The binder, a nanobody, covers a surface of helices, strands and adjoining loops on its target, a Nudix hydrolase domain-containing protein. Every contact and outcome described here comes from computed structures, not from measurement.

Target: MPKQIKKVQQLDKQDFDFELFYKNLEKVSGKDYILLDPDPKQLFKKIKKSCELIKAAGGLVKNVKGNYLFIFRNKKWDLPKGKVEKDEKMKEAALREVEEECGVKILTNDEKLCKTYHVYTLGSKLVLKKTNWYSMTVKGEPKLIPQKEEGITKASWLSKLELNQVLKNTYPSIVQVMEVGGLLEDNIVVKPALHAIKKI

Starting nanobody: QLQLVESGGGLVQAGGSLRLSCTASGRTLLMGWFRQGPGKEREFVALIYVYSGSTYYADSVKGRFTISRDNAKNTLYLQMNSLKSEDTAVYYCAATSPQSEFAFIFDYWGKGTRVTVSS

Folding the sequences together gives this model.
Amino acid sequence: MPKQIKKVQQLDKQDFDFELFYKNLEKVSGKDYILLDPDPKQLFKKIKKSCELIKAAGGLVKNVKGNYLFIFRNKKWDLPKGKVEKDEKMKEAALREVEEECGVKILTNDEKLCKTYHVYTLGSKLVLKKTNWYSMTVKGEPKLIPQKEEGITKASWLSKLELNQVLKNTYPSIVQVMEVGGLLEDNIVVKPALHAIKKI
Amino acid sequence: QLQLVESGGGLVQAGGSLRLSCTASGRTLLMGWFRQGPGKEREFVALIYVYSGSTYYADSVKGRFTISRDNAKNTLYLQMNSLKSEDTAVYYCAATSPQSEFAFIFDYWGKGTRVTVSS
């Protein structure tokens, strides 16, 4: 149960300047914003152009028991990911980051699941971090070694029954990766009793 | 493609209550209600993060409207209490899909259901 529900404010979209808007947000906490536009994909292209692009890649890793690799960083559940290096392909970067951050050897590095976006400031510039996510497997259930110098305080193999703790304390982008990866199809759902339908 | 079907609109007297429903044909990440009054632009009403259950409201409806979801029925609700003439609008259900290219763009919209609040 959320203890405080943040306000969502709809913004006027005339002459919208995303860089000016975003930099003013750092002065006002506790709000989320909705931008309405007849062509939201074109609006997002404009937002992307006002940002410096950083490419990242990460993995959704499954073991032989059907458990998934999650990390705990910045007091939230997350997936292993990191920046793509010079001359490195996105898929190769995902494998490297998973192996470095969790101390595992990847068996298969499969097809791309999805991509996610995150905006933040770095110095005076806006950064848009685009992360490609890949499905991966390991052999057996290897011991995990979280890369503490990257701020990872825990790495865990979580079963589908344990994913509620992730869903309660993670980012929306990670929820998207979990959904596309099929982790949420088997969640326990309390179904209401069928109501009798009386003929009038 | 994900389909959204609203129901529950109608004529109601000021101070009254009405519950809107929206059934989704597939899986969603965010779901929300938007409305468009006569001669006005479409505006945000409420949203819910499907898996965390976190909810958010426009200032104009906070305390009067409640968004909720029945996961088993894949159905979004909007309970509207203490209705005012200003709440007269076509109400639209909107959603994001896990398969969407962009996680926070509402790509899927219902056809809307009309709510008329009479004095």

Numbering runs sequentially along each chain, not by an antibody scheme. Mutations are always in the binder, and the residues they touch are the target's.

Problem. Binder Arg27 forms salt bridges with target Glu179 and Glu185, while Phe102 rests against Lys41, Phe44 and Tyr117. Does R27H+F102I hurt or help binding?

Solution. It is predicted to hurt, and the binder can no longer be placed reliably. Histidine probably lacks the reach and charge to hold the glutamates, and isoleucine offers less surface than a ring. The starting design remains the current lead.

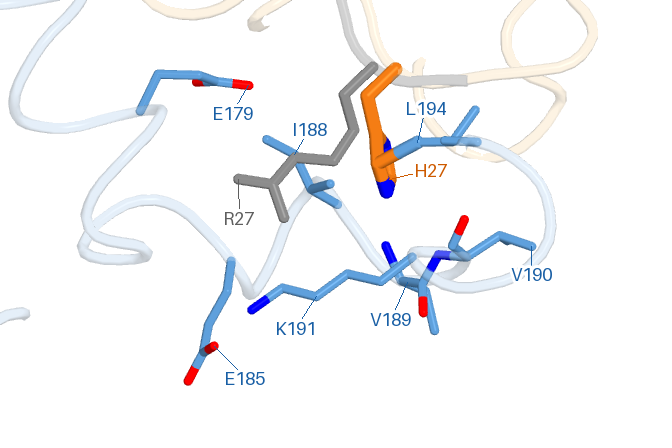
R27H near target Glu179 and Glu185, with the old side chain gray, the new one orange and target residues blue. Throughout, dashed lines are the polar contacts of just the one model drawn; the text goes by what most predictions agree on, which may be fewer bonds.

Problem. Binder Ser52 grazes target Leu167, and Ser54 has no lasting partner. Might S52T+S54I make this a weaker binder?

Solution. Not weaker; stronger, the prediction says. The binder shifts, with Thr52 brushing a patch around target Leu167 and Val175, and Ile54 brushing Gln4 and Pro192. Binder Glu41 gains a hydrogen bond to target Gln10. Extra nonpolar surface may help, though such light contacts explain little. This design becomes the current lead.

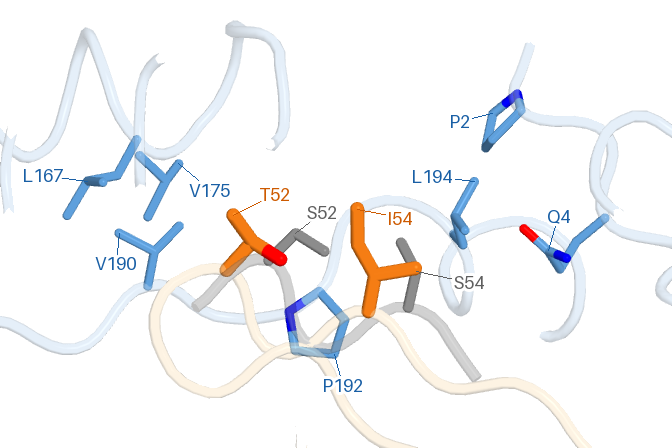
S52T+S54I near target Gln4, Leu167, Val175 and Pro192.

Problem. Binder Tyr51 lies against target Val175, Glu179 and Leu184, hydrogen bonding to the glutamate, and Ile105 meets Pro40 and Lys41. What is the effect of Y51F+I105G?

Solution. Strongly negative in the prediction, with no dependable placement. Phenylalanine lacks the bonding hydroxyl, and glycine gives up packing and may loosen the loop; either could be responsible.

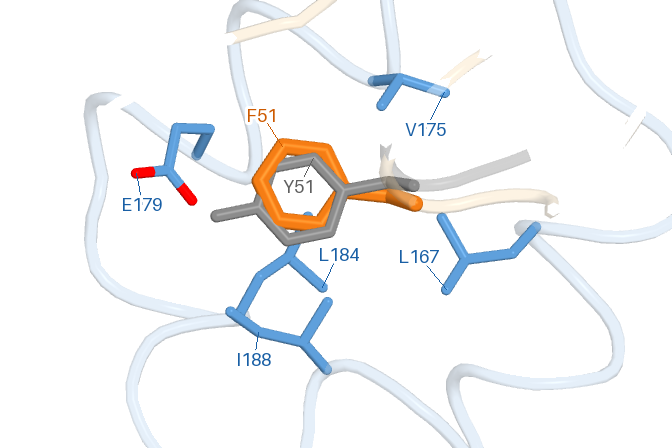
Y51F near target Val175, Glu179 and Leu184.

Problem. Binder Tyr49 touches target Pro172, and Tyr56 touches Gln4. After Y49L+Y56M, does the binder attach better?

Solution. No, it is predicted to attach far less well, and its position becomes uncertain. The flat rings may supply packing that these aliphatic replacements cannot.

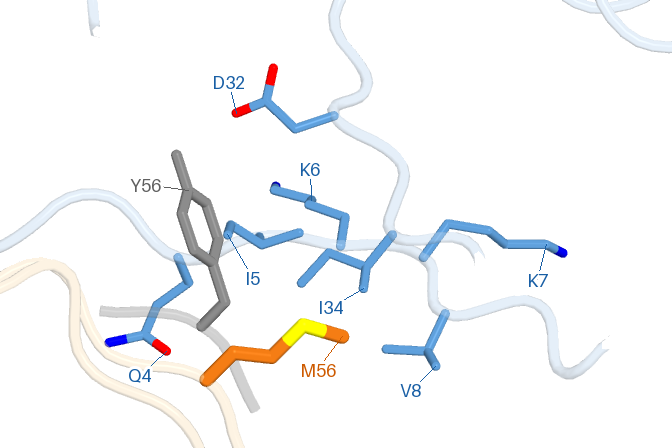
Y56M near target Gln4, Lys6 and Asp32.

Problem. Binder Gln99 skims target Val180, Ala103 sits on Gln176, and Phe106 has no stable contact. Does Q99F+A103L+F106L hurt or help?

Solution. Neither, as modelled, so the current lead stays. The binder shifts and Leu103 reaches target Cys114 and Val180, while Phe99 and Leu106 find no partner. Binder Arg27 trades its salt bridge from target Glu179 to Glu185. Gains and losses may cancel.

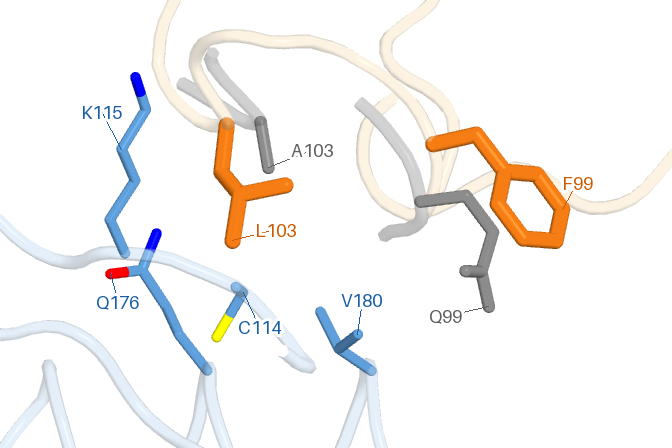
Q99F+A103L near target Cys114, Gln176 and Val180.

Problem. Binder Leu29 leans on target Gln176 and Glu179, and Phe104 on Phe44 and Tyr117. Would L29F+F104N weaken binding?

Solution. Yes, predicted binding is much weaker, and no trustworthy arrangement emerges. Small, polar asparagine probably suits the aromatic patch poorly, and a ring at position 29 may crowd the target helix.

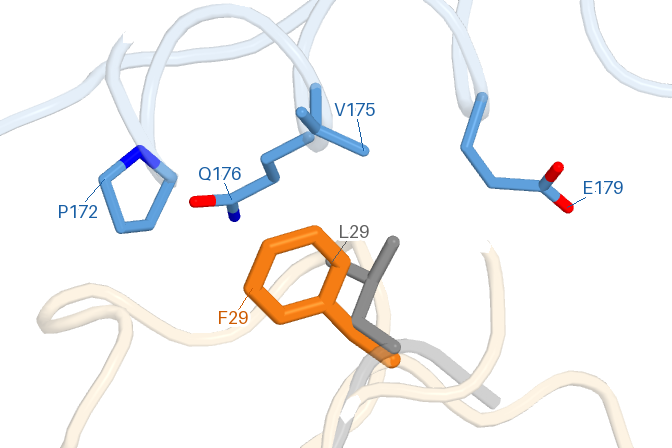
L29F near target Gln176 and Glu179.

Problem. Binder Thr96 makes no regular contact, Gln99 grazes target Val180, and Ala103 meets Gln176. What is the predicted effect of T96V+Q99F+A103L?

Solution. Negative. Phe99 settles on target Val180 and Leu103 on Pro172 and Gln176, while Val96 stays unengaged. The binder moves, and its Arg27 and Glu41 lose hydrogen bonds, which may outweigh the added packing.

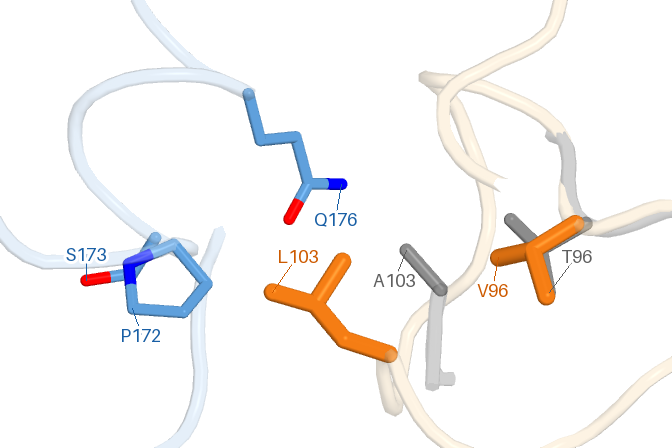
T96V+A103L near target Pro172 and Gln176, with the old binder laid onto the new pose.

Problem. Binder Tyr49 rests on target Pro172, Ala103 rests on Gln176, and Thr96 has no partner. Does the binder attach better after Y49R+T96V+A103L?

Solution. Yes, it is predicted to attach better. Arg49 forms a salt bridge with target Glu179, Leu103 fits against Cys114, Gln176 and Val180, and Val96 remains unengaged. Binder Arg27 now pairs with target Glu185 and hydrogen bonds to the backbone of Glu179 and Val180. Giving each glutamate its own arginine plausibly helps, although no mutation is tested alone. This design becomes the current lead.

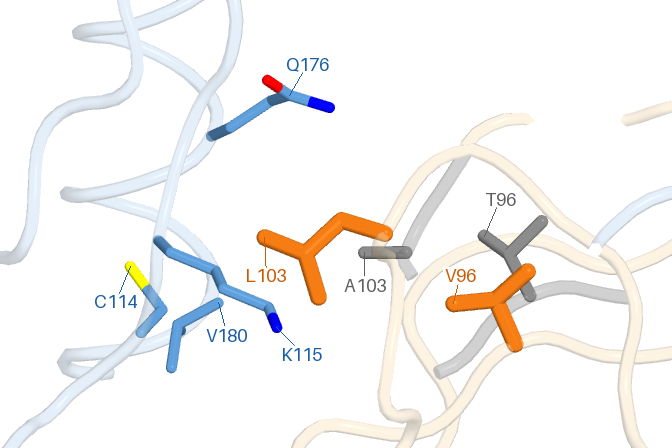
T96V+A103L near target Cys114, Gln176 and Val180.

Problem. Binder Leu103 covers target Cys114, Gln176 and Val180, Asp107 pairs with Lys41, and Phe106 lacks a partner. Does L103P+F106L+D107N hurt or help?

Solution. It hurts predicted binding badly. The binder shifts, Pro103 keeps only target Gln176, Asn107 merely brushes Pro40, and Leu106 adds no contact. Lost nonpolar packing and the lost salt bridge probably both matter.

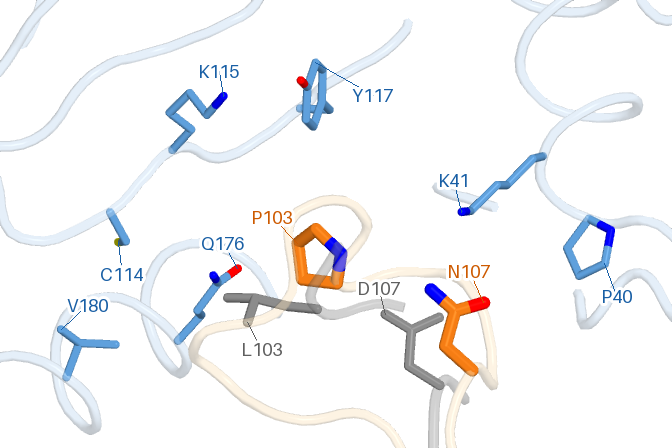
L103P+D107N near target Lys41, Cys114, Gln176 and Val180.

Problem. Binder Tyr51 lies among target Glu179, Leu184, Glu185 and Ile188, hydrogen bonding to Glu185. Thr52 skims Val175 and its neighbors, and Ile105 meets Pro40 and Lys41. Is the binder weaker with Y51R+T52M+I105Y?

Solution. Yes, weaker as computed. Arg51 retains only target Leu184 and Glu185, Met52 presses on Val175, and Tyr105 keeps isoleucine's partners. Binder Phe102 and Asp107 both lose target Lys41, perhaps because the bulkier tyrosine disturbs it.

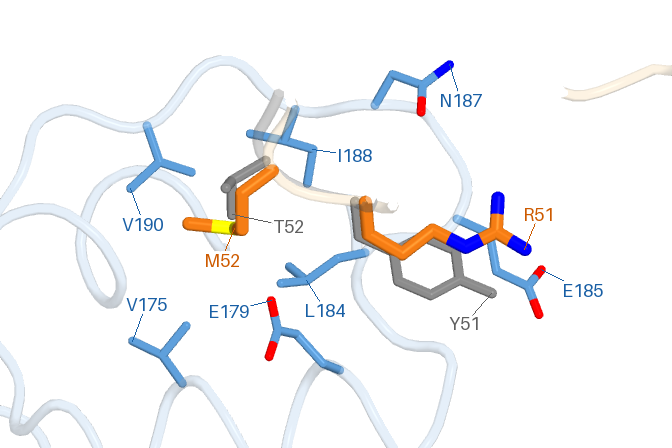
Y51R+T52M near target Val175, Leu184 and Glu185.

Problem. Binder Tyr56 lies along target Lys6, and Leu103 against Cys114, Gln176 and Val180. What effect does Y56T+L103Q have?

Solution. A negative one, by prediction. Thr56 still meets target Lys6, but Gln103 only skims its patch, and binder Asp107 loses its salt bridge. A polar amide likely suits cysteine and valine less well than leucine does.

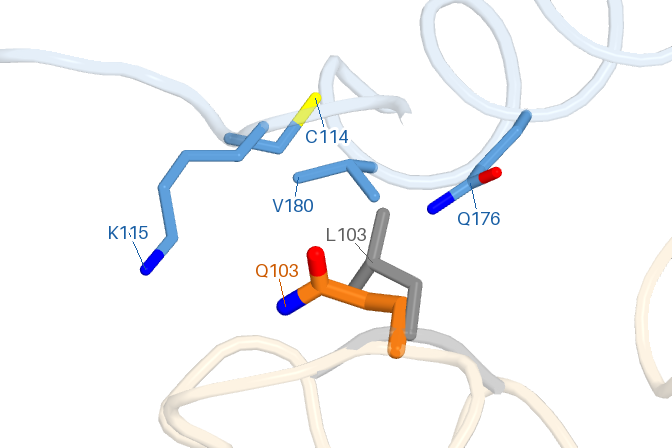
L103Q near target Cys114, Gln176 and Val180.

Problem. Binder Tyr51 hydrogen bonds to target Glu185 and also touches Glu179, Leu184 and Ile188, while Phe106 has no lasting contact. After Y51W+F106L, is attachment better?

Solution. Yes, modelled attachment improves, and this design becomes the current lead. Trp51 rests on target Glu185 alone and Leu106 has no partner, so the contacts do not explain the gain.

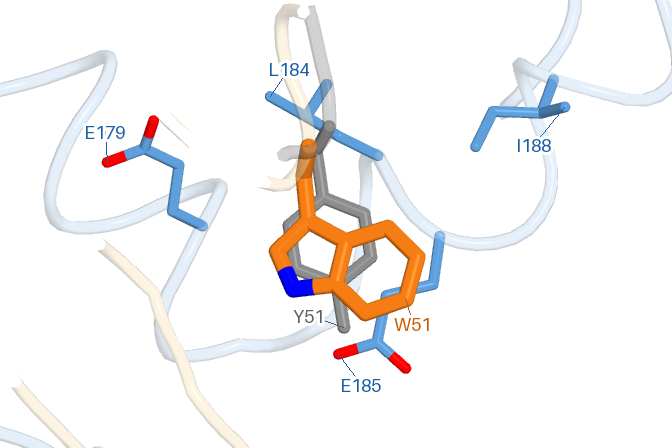
Y51W near target Glu179, Leu184 and Glu185.

Problem. Binder Arg49 pairs with target Glu179, and Ile54 brushes Gln4 and Lys6. Might R49Q+I54S give a weaker binder?

Solution. Yes, a far weaker one is predicted. Neither new residue holds a contact, and binder Arg27 abandons target Glu185 to pair with Glu179. Losing the charge at position 49 seems to undo the arrangement of the two arginines.

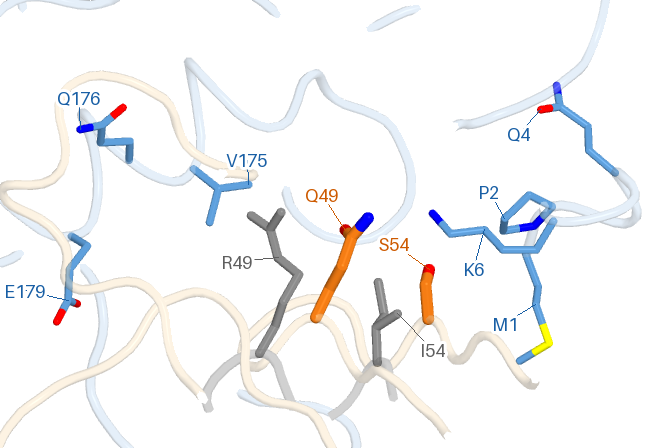
R49Q+I54S near target Gln4, Lys6 and Glu179.

Problem. Binder Arg27 holds target Glu185 and the backbone of Glu179 and Val180, while Ile54 grazes Gln4 and Lys6. Does R27P+I54T hurt or help?

Solution. It hurts computed binding. Pro27 finds no partner, whereas Thr54 keeps similar light contacts. The likelier cause is proline, which can neither form a salt bridge nor donate hydrogen bonds.

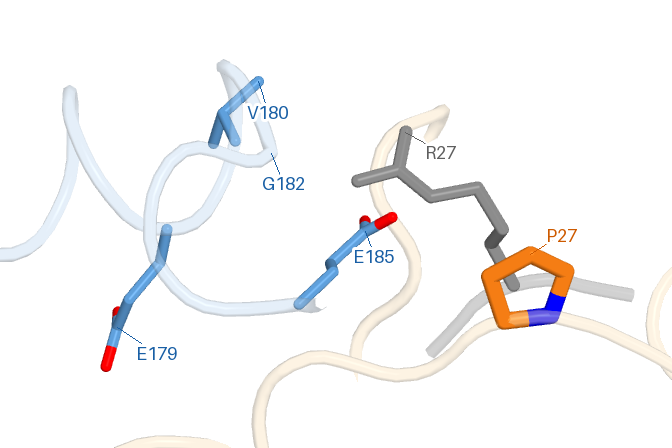
R27P near target Glu179, Val180 and Glu185.

Problem. Binder Arg49 bridges to target Glu179, and Thr52 lightly touches Val175, Glu179 and Leu184. What is the predicted effect of R49T+T52N?

Solution. Strongly negative. Thr49 makes no stable contact, Asn52 just reaches target Leu167, and binder Arg27 again switches glutamates. Short, neutral threonine presumably cannot stand in for arginine.

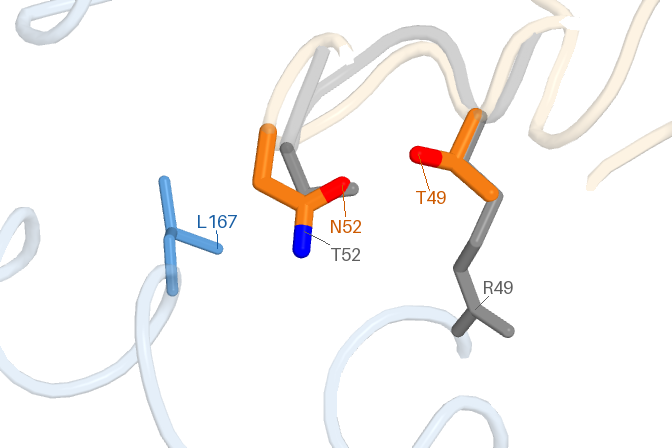
R49T+T52N with target Leu167, the old binder laid onto the new pose.

Problem. Binder Trp51 rests on target Glu185, and Ile54 skims Gln4 and Lys6. Does W51K+I54E make the binder attach better?

Solution. No, it is expected to attach less well. Lys51 meets target Glu179 and bonds to the Leu184 backbone, while Glu54 pairs with Lys7 but sits near the like-charged Asp32. The binder shifts and its Arg49 loses target Glu179, so the new bonds may cost more than they bring.

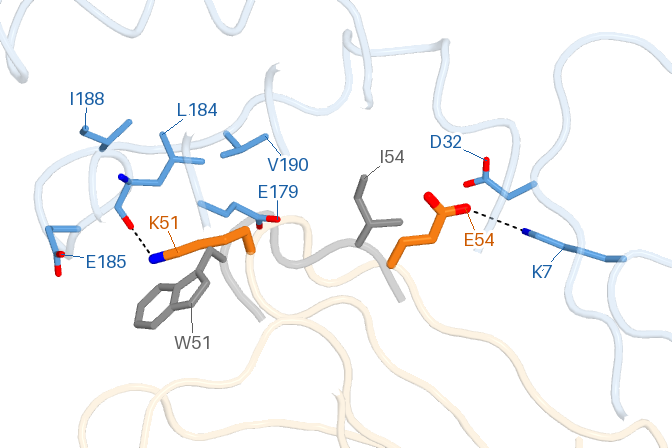
W51K+I54E near target Lys7, Asp32, Glu179 and Leu184.

Problem. Binder Arg49 pairs with target Glu179, and Leu103 covers Cys114, Gln176 and Val180. Does R49Q+L103V hurt or help?

Solution. It hurts greatly in the prediction. Gln49 only grazes target Pro172, Val103 keeps just Gln176, and binder Arg27 loses target Glu185. The pair probably sacrifices both charge and nonpolar reach.

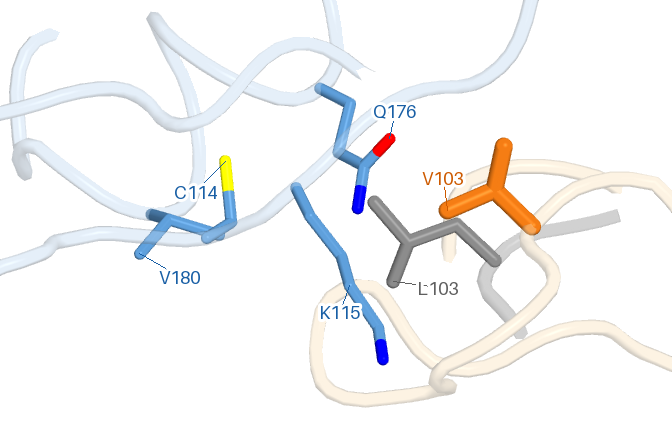
L103V near target Cys114, Gln176 and Val180.

Problem. Binder Arg49 forms its salt bridge with target Glu179, and Trp51 leans on Glu185. Would R49Y+W51Y weaken binding?

Solution. Yes, modelled binding is much weaker. Tyr49 hydrogen bonds to target Asp32, and Tyr51 to Glu179 and the Val190 backbone, yet binder Arg27 again gives up target Glu185. These bonds apparently cannot replace the paired salt bridges.

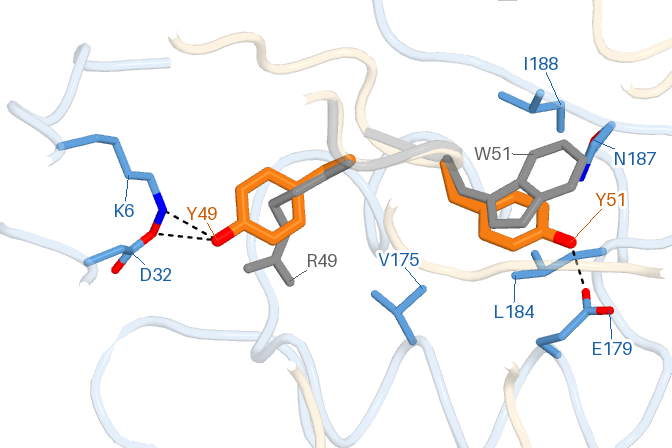
R49Y+W51Y near target Asp32, Val175 and Glu179, with the old binder laid onto the new pose.

The best design carries Y49R+Y51W+S52T+S54I+T96V+A103L+F106L. It is predicted to bind far better than the start, with a confidently modelled interface.

Final nanobody: QLQLVESGGGLVQAGGSLRLSCTASGRTLLMGWFRQGPGKEREFVALIRVWTGITYYADSVKGRFTISRDNAKNTLYLQMNSLKSEDTAVYYCAAVSPQSEFLFILDYWGKGTRVTVSS

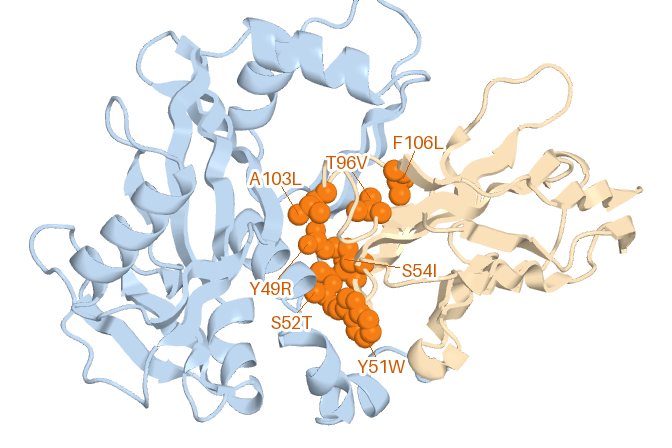
The final complex, with the target pale blue, the binder pale orange and the mutated side chains as orange spheres.

The predictions favor arginines at binder positions 27 and 49, facing target Glu185 and Glu179 respectively, and leucine at 103 against target Cys114, Gln176 and Val180. They also favor tryptophan at 51, tyrosine at 56 by target Lys6 and Asp32, and phenylalanines at 102 and 104 against target Phe44 and Tyr117. Binder Ile105 and the acidic Glu101 and Asp107 surround target Lys41.

Because mutations come in groups, these preferences are inferences. The predictions argue against removing either arginine, shrinking Leu103 or making it polar, and replacing the interface's aromatic rings with smaller or charged side chains. Above all, they discourage new contacts that come at the price of an existing salt bridge.